Redesigning an antibody Fv against a PilZ domain protein

The target was a PilZ domain-containing protein from Oceanospirillaceae, and the sequence used may be just one domain of it. The site was mostly a surface of strands, with hydrophobic residues such as I56 and I71 among polar and charged ones such as S54, R58, T70, E74 and Q95. Loops contributed L25, D26 and D97, and a helix added L99.

Target sequence: MVSNPVNQREHPRFQPRQTISCQDLDGRISGRVMNLSESGFMLMSNAPSDVNESLIFRLELPLTPPHQITITSETIWCQKSSYSDEYGIGIQITQIDDLAYAALRRFLGDTNQATAA

Starting antibody, heavy and light variable domains: VH: EVQLQESGPSLVKPSQTLSLTCSVTGDSITSELWSWIRKFPGNKLEYMGYIWTSGSAYYHPSLKSRISITRDTSKNQYYLQLNSVTTEDTATYYCARLTFMYWGQGTSVTVSS VL: DIVLTQSPATLSVTPGDSVSLSCRASQSVRKNLHWYQQKSHESPRLLIKYASTLLSGIPSRFSGSGSGTDFTLSINSVETEDFGMYFCQQLYSNPYTFGGGTKLEIK

In silico complex, binder last:
Amino acid sequence: MVSNPVNQREHPRFQPRQTISCQDLDGRISGRVMNLSESGFMLMSNAPSDVNESLIFRLELPLTPPHQITITSETIWCQKSSYSDEYGIGIQITQIDDLAYAALRRFLGDTNQATAA
Amino acid sequence: EVQLQESGPSLVKPSQTLSLTCSVTGDSITSELWSWIRKFPGNKLEYMGYIWTSGSAYYHPSLKSRISITRDTSKNQYYLQLNSVTTEDTATYYCARLTFMYWGQGTSVTVSS
Amino acid sequence: DIVLTQSPATLSVTPGDSVSLSCRASQSVRKNLHWYQQKSHESPRLLIKYASTLLSGIPSRFSGSGSGTDFTLSINSVETEDFGMYFCQQLYSNPYTFGGGTKLEIK
């Protein structure tokens, strides 16, 4: 069986020091970001997502001032937690506007807001 | 209930700028993504572009040199501007929330001398 | 650009017939394929999202199937209010695109 492409990440992942809330625009999926990069994130979610599902997410970046970004995405993997009724979801960012990308880059570059995972 | 309504001229002369307004009620334009779509004679639909929650916009590459999508958050409106129109821009223009559950009624625009 | 090709261009049927409308993508759109109905003088109405999810309020005689490049909208026992244009749309990759449409008309 071929392993999933977690081993093929192009960008380093960071654990946020403050909670980043995350929800899709249809309101079905909400949760918190467990790690984040320029190209994707892992979400701990109240609901599952199917592999290859396309979603639009809103993320609340804890910048000064707080800054909300919106991205389009594809679900790469989804696994139910063995410890809770939550789902771990691997998300690839597929489209992001220039302003949101700049905010994401600024957040990831601030060592006081995120640590390398 | 989310409602969208297009407004603007029904007739525009070639080489002029087409300007349309979409008025949105029942939802905030800063919390969703909003689009412009047009339907040509013969029932071909074209996705013209959309505006992100940040206020930046994506444009169809074929229109990028002459299209602008902007907003006025205080009026809860967003706008289409299409420069240098030709008769090939004659169409029914729709505004729609990007999820496409909500569309305006459409406004017919004719480009003619 | 991802080209969506709908067939047939026109489908003439009698109420009560069951029909299938085809949408084929030039490259995979996974399940990010959506179906709309547009009647004369009306705005498009979303029927099916993500290839197969029927929206609330849409009659159960409508269904969708497919993934990747081949998609089908089915109408079981067409009713007179179903006549009109049907469009598929992909939201997988910019620029987002529509199919050319299928006209469902009374025989």

Numbering runs sequentially along each chain, not by an antibody scheme. The structures and binding changes described here came from a computational model's predictions, and none was observed in an experiment.

At the start, heavy CDR-H2 covered much of the site. Heavy W52 lay against target I71, T72, Q95, I96 and D97, while heavy T53 and heavy S54 hydrogen-bonded to target T70 and D97, respectively. Light R30 formed a salt bridge with target E74, light N32 and light Y50 hydrogen-bonded to target S54, and light N94 did so to target Q95.

The first round tried light Y92R, in CDR-L3, and the variant was predicted to bind more tightly. The tyrosine had only grazed target E74, whereas the arginine formed a salt bridge with it. A long, positive side chain apparently suited this acidic spot, even with light R30 already there. The replacement was carried forward.

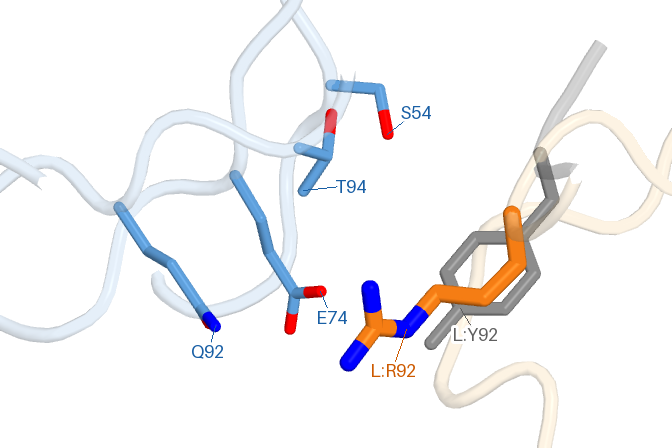
Light Y92R near target S54, E74, Q92 and T94, with the old side chain in gray, the new one in orange and target residues in blue. Each close-up shows one of several predicted models, with close polar atoms joined by dashes; the discussion ignores those that don't recur across predictions.

Round two made heavy E32I, in CDR-H1, and it ranked lower than the best design so far. The glutamate had rested against target L25, and the isoleucine reached both L25 and I56. That looked like a sensible hydrophobic match, so the contacts did not explain the decline. The glutamate stayed.

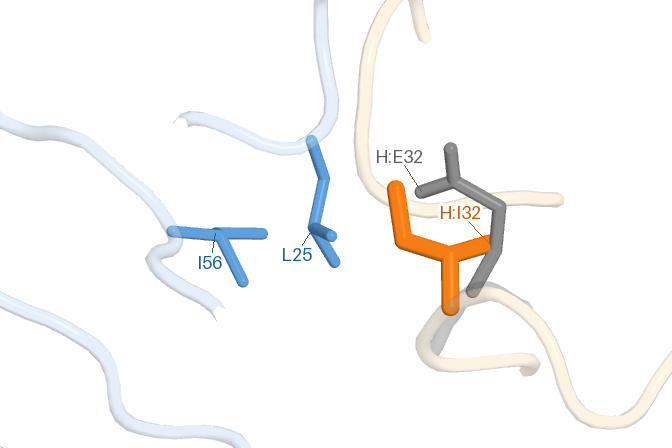
Heavy E32I beside target L25 and I56.

Next came heavy Y50S, in CDR-H2, which was predicted to be very harmful. The tyrosine had barely reached target Q95, yet with serine the model could no longer place the antibody with confidence. The ring may have supported the surrounding binding loops, a role that its slight contact with the target would not reveal.

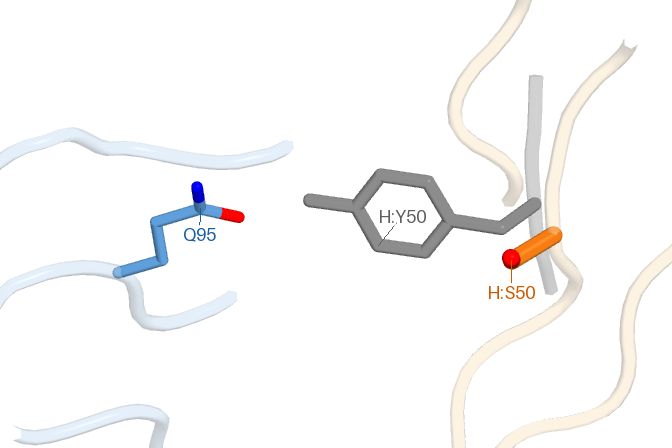
Heavy Y50S with target Q95.

Round four combined heavy T53L/T99F and ranked far lower. Heavy T53 had both packed against target T70 and hydrogen-bonded to it, while heavy T99, in CDR-H3, had just brushed target I56. The variant had no reliable bound structure. Leucine lacks the hydroxyl for that bond and phenylalanine adds bulk, but either could have been responsible.

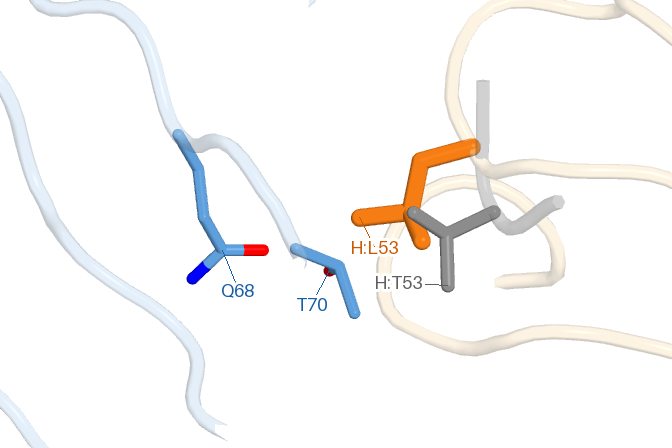
Heavy T53L near target Q68 and T70.

In round five, heavy S56H with light N32K/R92N was predicted to bind much more weakly. In the best design so far, heavy S56 hydrogen-bonded to target D97, light N32 hydrogen-bonded to target S54, and light R92 paired with target E74. With all of these altered at once, the binding mode became uncertain, and no single cause could be picked out.

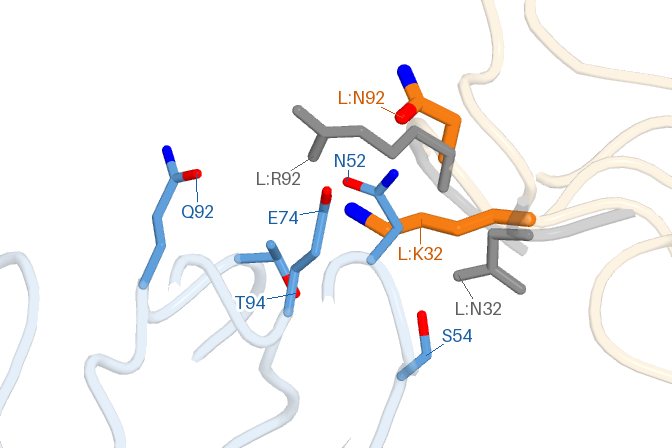
Light N32K/R92N laid onto the earlier design's pose, near target N52, S54 and E74.

Round six joined heavy Y50S to light K31R/N94S, and this too ranked far lower. Heavy Y50 and light K31 had only skimmed target Q95 and N52, respectively, while light N94 had hydrogen-bonded to Q95. No dependable complex emerged. Since heavy Y50S had done the same alone, the round said little about the light replacements.

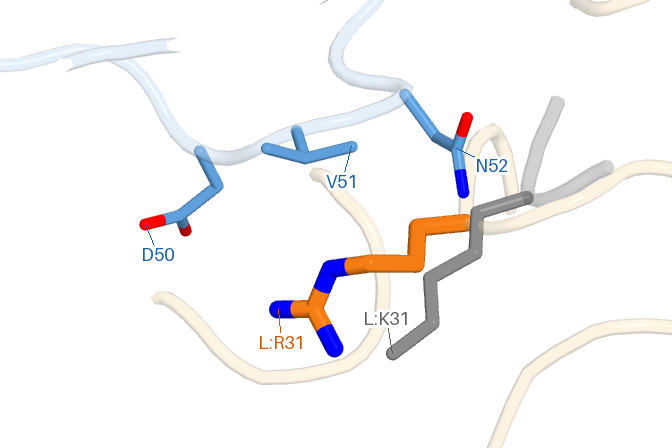
Light K31R near target D50, V51 and N52.

Heavy S54G, in round seven, was predicted to be very harmful. This CDR-H2 serine had hydrogen-bonded to target D97 and nestled against L99, and with glycine the model lost confidence in the complex. A small hydroxyl is a good partner for a carboxylate, so its removal plausibly mattered, as may the extra flexibility of glycine.

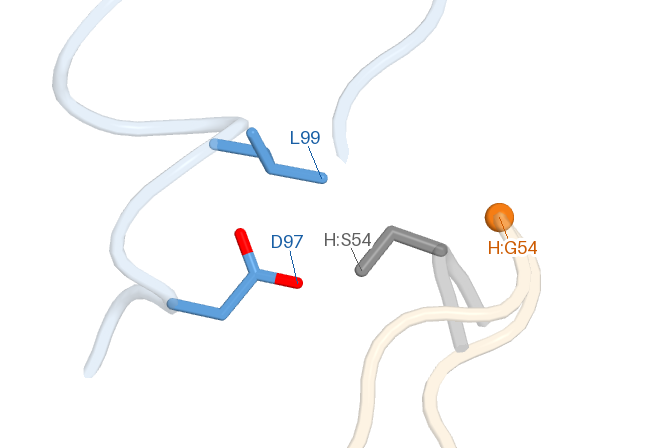
Heavy S54G beside target D97 and L99.

Round eight tested heavy S56R/L98Y, which ranked far lower. Heavy S56 had hydrogen-bonded to target D97, and heavy L98, in CDR-H3, had made only glancing contact with target I56. The variant's position on the target was unresolved. Arginine near an aspartate might seem attractive, but both new side chains were larger, and either may have been hard to fit.

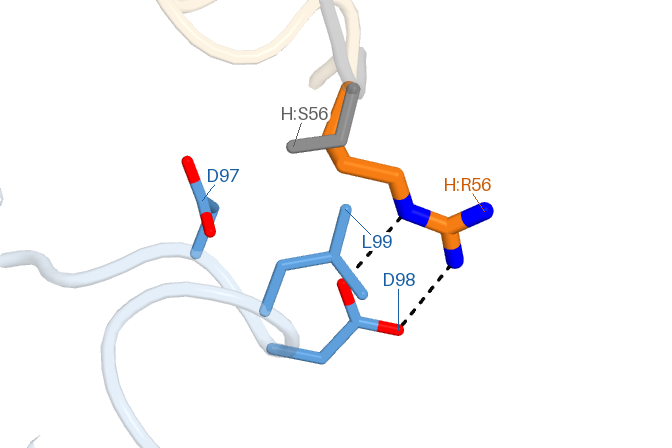
Heavy S56R near target D97, D98 and L99.

With heavy S31V, in round nine, the antibody was predicted to bind more weakly. This CDR-H1 position hydrogen-bonded to target R58 through its backbone, both before and after, so the contacts offered no explanation. Perhaps a branched, nonpolar side chain was less at home there than a polar one. The serine remained.

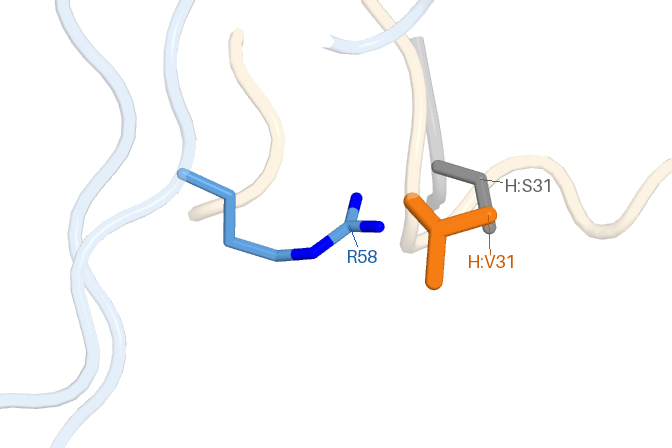
Heavy S31V beside target R58.

Round ten brought heavy L98G together with light R30G/Y96P, and the variant ranked far lower. Light R30, in CDR-L1, had lain against target N52 and formed a salt bridge with E74. Heavy L98 had been marginally in touch with target I56, and light Y96 with target T72 and Q95. The model found no convincing placement. Losing the charge could have hurt, and so could reshaping the loops with glycine and proline.

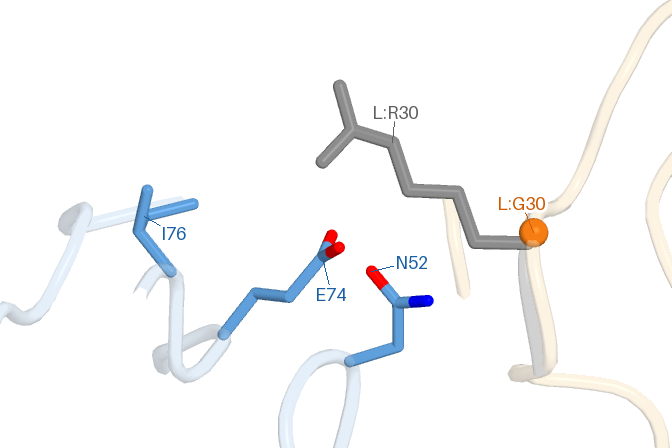
Light R30G laid onto the earlier design's pose, near target N52, E74 and I76.

In round eleven, heavy T53H/S54N was predicted to bind much more weakly. The original hydroxyl-bearing residues had hydrogen-bonded to target T70 and D97, and the variant gave no trustworthy complex. Histidine and asparagine can also form hydrogen bonds, which suggested that length and shape mattered in this stretch of CDR-H2, though the two replacements were not separated.

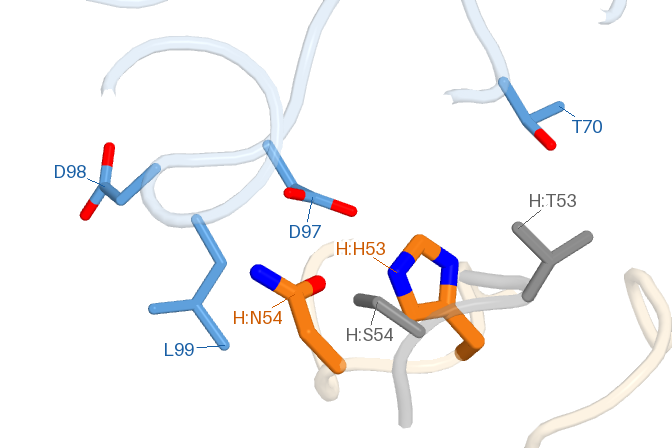
Heavy T53H/S54N near target T70, D97 and L99.

Heavy T53L/S56N/R97T followed in round twelve and ranked far lower. It replaced the residues bonded to target T70 and D97, along with a CDR-H3 arginine that barely met target D26. Again the bound arrangement was uncertain. Disturbing CDR-H2 was a plausible cause, but a role for heavy R97T could not be excluded.

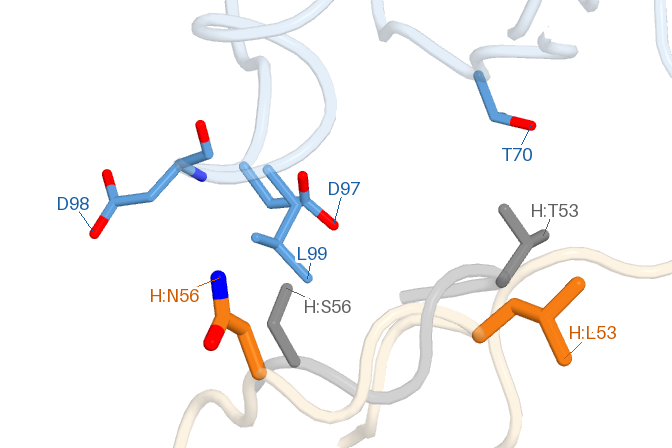
Heavy T53L/S56N near target T70, D97 and L99.

Round thirteen paired heavy S54D with light R92Q, a combination predicted to be very harmful. The serine had bonded to target D97 and the arginine to target E74, and the variant could not be positioned reliably. Both replacements looked electrostatically unfavorable, since one put a negative charge by an aspartate and the other removed a positive charge from beside a glutamate.

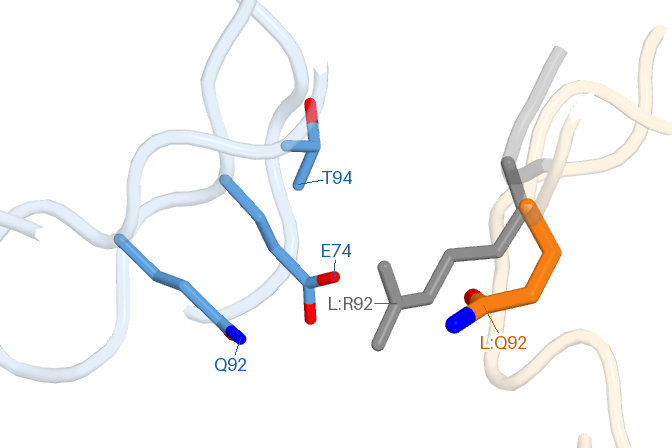
Light R92Q laid onto the earlier design's pose, near target E74, Q92 and T94.

Light N32Y, in round fourteen, ranked far lower. The CDR-L1 asparagine had hydrogen-bonded to target S54, and tyrosine left the model unsure where the antibody sat. The position probably needed a compact polar group, which would also fit the earlier result for the combination containing lysine there.

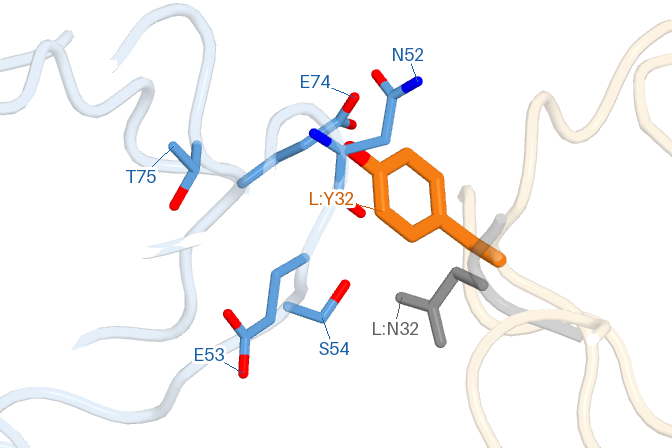
Light N32Y laid onto the earlier design's pose, near target N52, S54 and E74.

Round fifteen combined heavy E32Y with light N94H, and the variant was predicted to bind more tightly. Where the glutamate had packed only on target L25, the tyrosine lay against L25, D26 and I56 and hydrogen-bonded to D26. Unlike isoleucine, it offered both a ring for the hydrophobic residues and a donor for the acid. The histidine kept the hydrogen bond to target Q95 and added packing against it.

Elsewhere, heavy R97 gained a salt bridge with target D26, and heavy L33 settled against target I56. Heavy S31 lost its backbone bond to target R58, and heavy S54 its packing on target L99. Neither replacement could be credited alone, and both were carried forward.

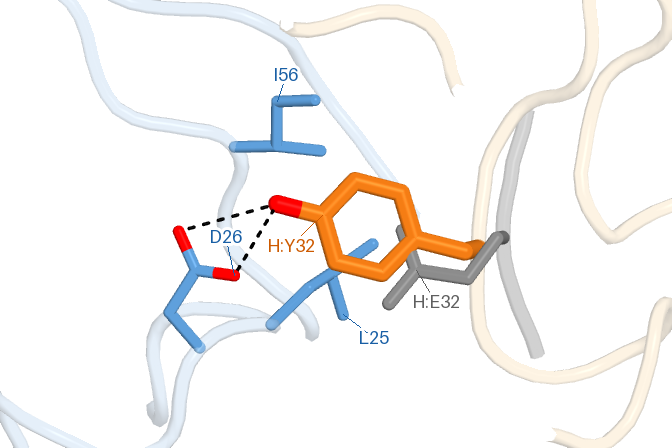
Heavy E32Y with target L25, D26 and I56.

In round sixteen, heavy S31N/T99R with light Y50N ranked higher than the new best design so far. Heavy S31 had by then only grazed target L25, and with asparagine the backbone bond to target R58 returned. Heavy T99 had scarcely touched target I56, whereas the arginine packed against it and hydrogen-bonded to the backbone of target S54. Light Y50, in CDR-L2, had bonded to that same backbone and packed on target E53 and S54, but the asparagine barely reached them. Heavy L33 also lost its packing on target I56.

In effect, the bond to the target's backbone passed from the light chain to the heavy chain. The smaller light residue may have made room for the arginine, although that was not tested separately. All three replacements were kept.

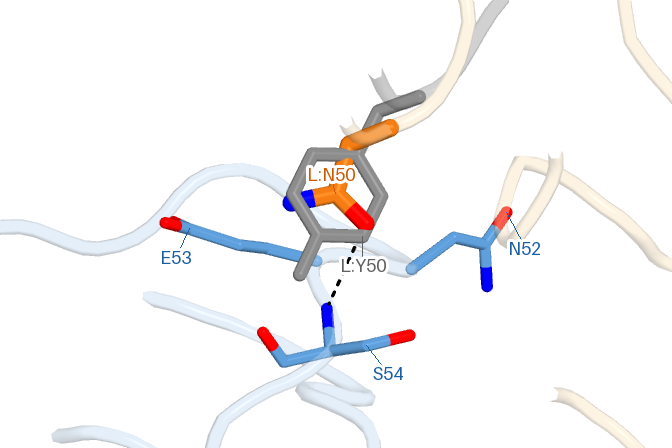
Light Y50N near target N52, E53 and S54.

Round seventeen tried heavy Y50R, which was predicted to bind much more weakly. The tyrosine had still made only faint contact with target Q95, yet arginine gave no credible complex. Since a small residue and a long, charged one had both fared badly, the aromatic ring itself seemed to matter, perhaps as structural support.

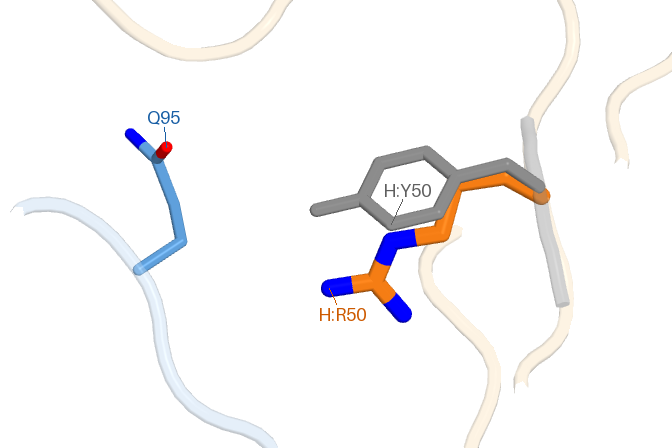
Heavy Y50R laid onto the earlier design's pose, with target Q95.

Heavy S54H, in round eighteen, ranked far lower. The serine had retained its hydrogen bond to target D97, and with histidine the placement became doubtful. Taken with the glycine result, this suggested a position that needed a hydrogen-bond donor and had little room to spare.

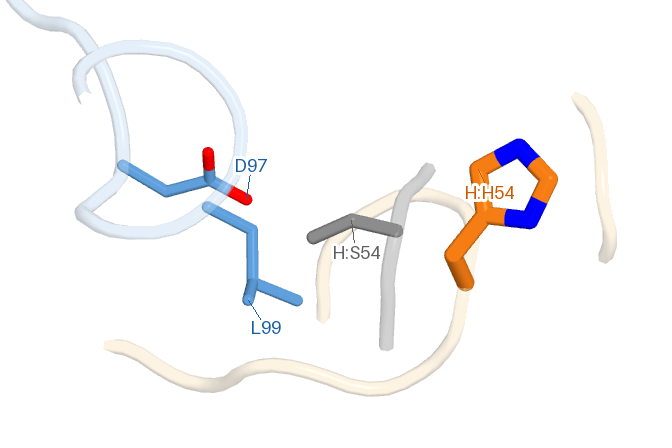
Heavy S54H laid onto the earlier design's pose, near target D97 and L99.

The best design overall was the one from round sixteen, carrying heavy S31N/E32Y/T99R and light Y50N/Y92R/N94H. It ranked far higher than the starting antibody, and its interface was predicted with confidence.

Final sequences: VH: EVQLQESGPSLVKPSQTLSLTCSVTGDSITNYLWSWIRKFPGNKLEYMGYIWTSGSAYYHPSLKSRISITRDTSKNQYYLQLNSVTTEDTATYYCARLRFMYWGQGTSVTVSS VL: DIVLTQSPATLSVTPGDSVSLSCRASQSVRKNLHWYQQKSHESPRLLIKNASTLLSGIPSRFSGSGSGTDFTLSINSVETEDFGMYFCQQLRSHPYTFGGGTKLEIK

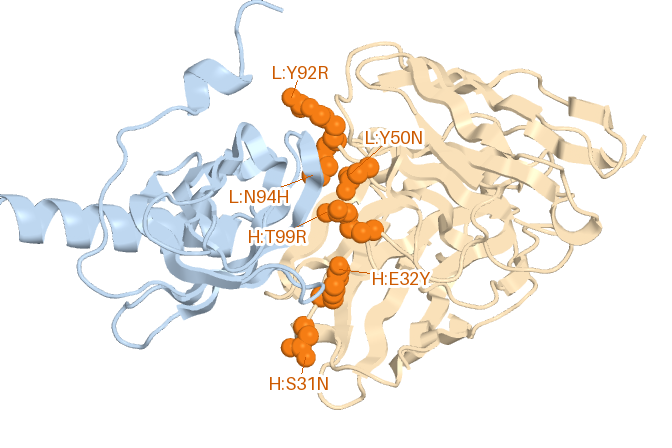
The final complex, with the target in pale blue, the antibody in pale orange and the side chains that differ from the start as orange spheres.

So what did this target want from a binder? The predictions favored keeping CDR-H2 intact, with the broad ring of heavy W52 across the strands, heavy Y50 nearby, and small hydroxyl residues at heavy 53, 54 and 56 facing target T70 and D97. The evidence was most direct for heavy 50 and 54. Heavy 53 and 56 changed only in combinations, and heavy W52 was never replaced.

They also favored positive charge at target E74, from light R30 and especially light R92, whose benefit was seen alone, and a compact asparagine at light 32 for target S54. Around target L25, D26 and I56, the preferred combinations mixed packing with polar bonds through heavy Y32, R97 and R99, with a small residue at light 50 and a polar heavy N31 by target R58. In the final model, target Q95 was held by light H94, light Y96 and the backbone of light R92.

What the predictions argued against was enlarging or stripping the short polar side chains at heavy 54, putting bulk at light 32, using branched hydrophobic residues at heavy 31 or 32, and treating heavy Y50 as dispensable because it hardly touched the target.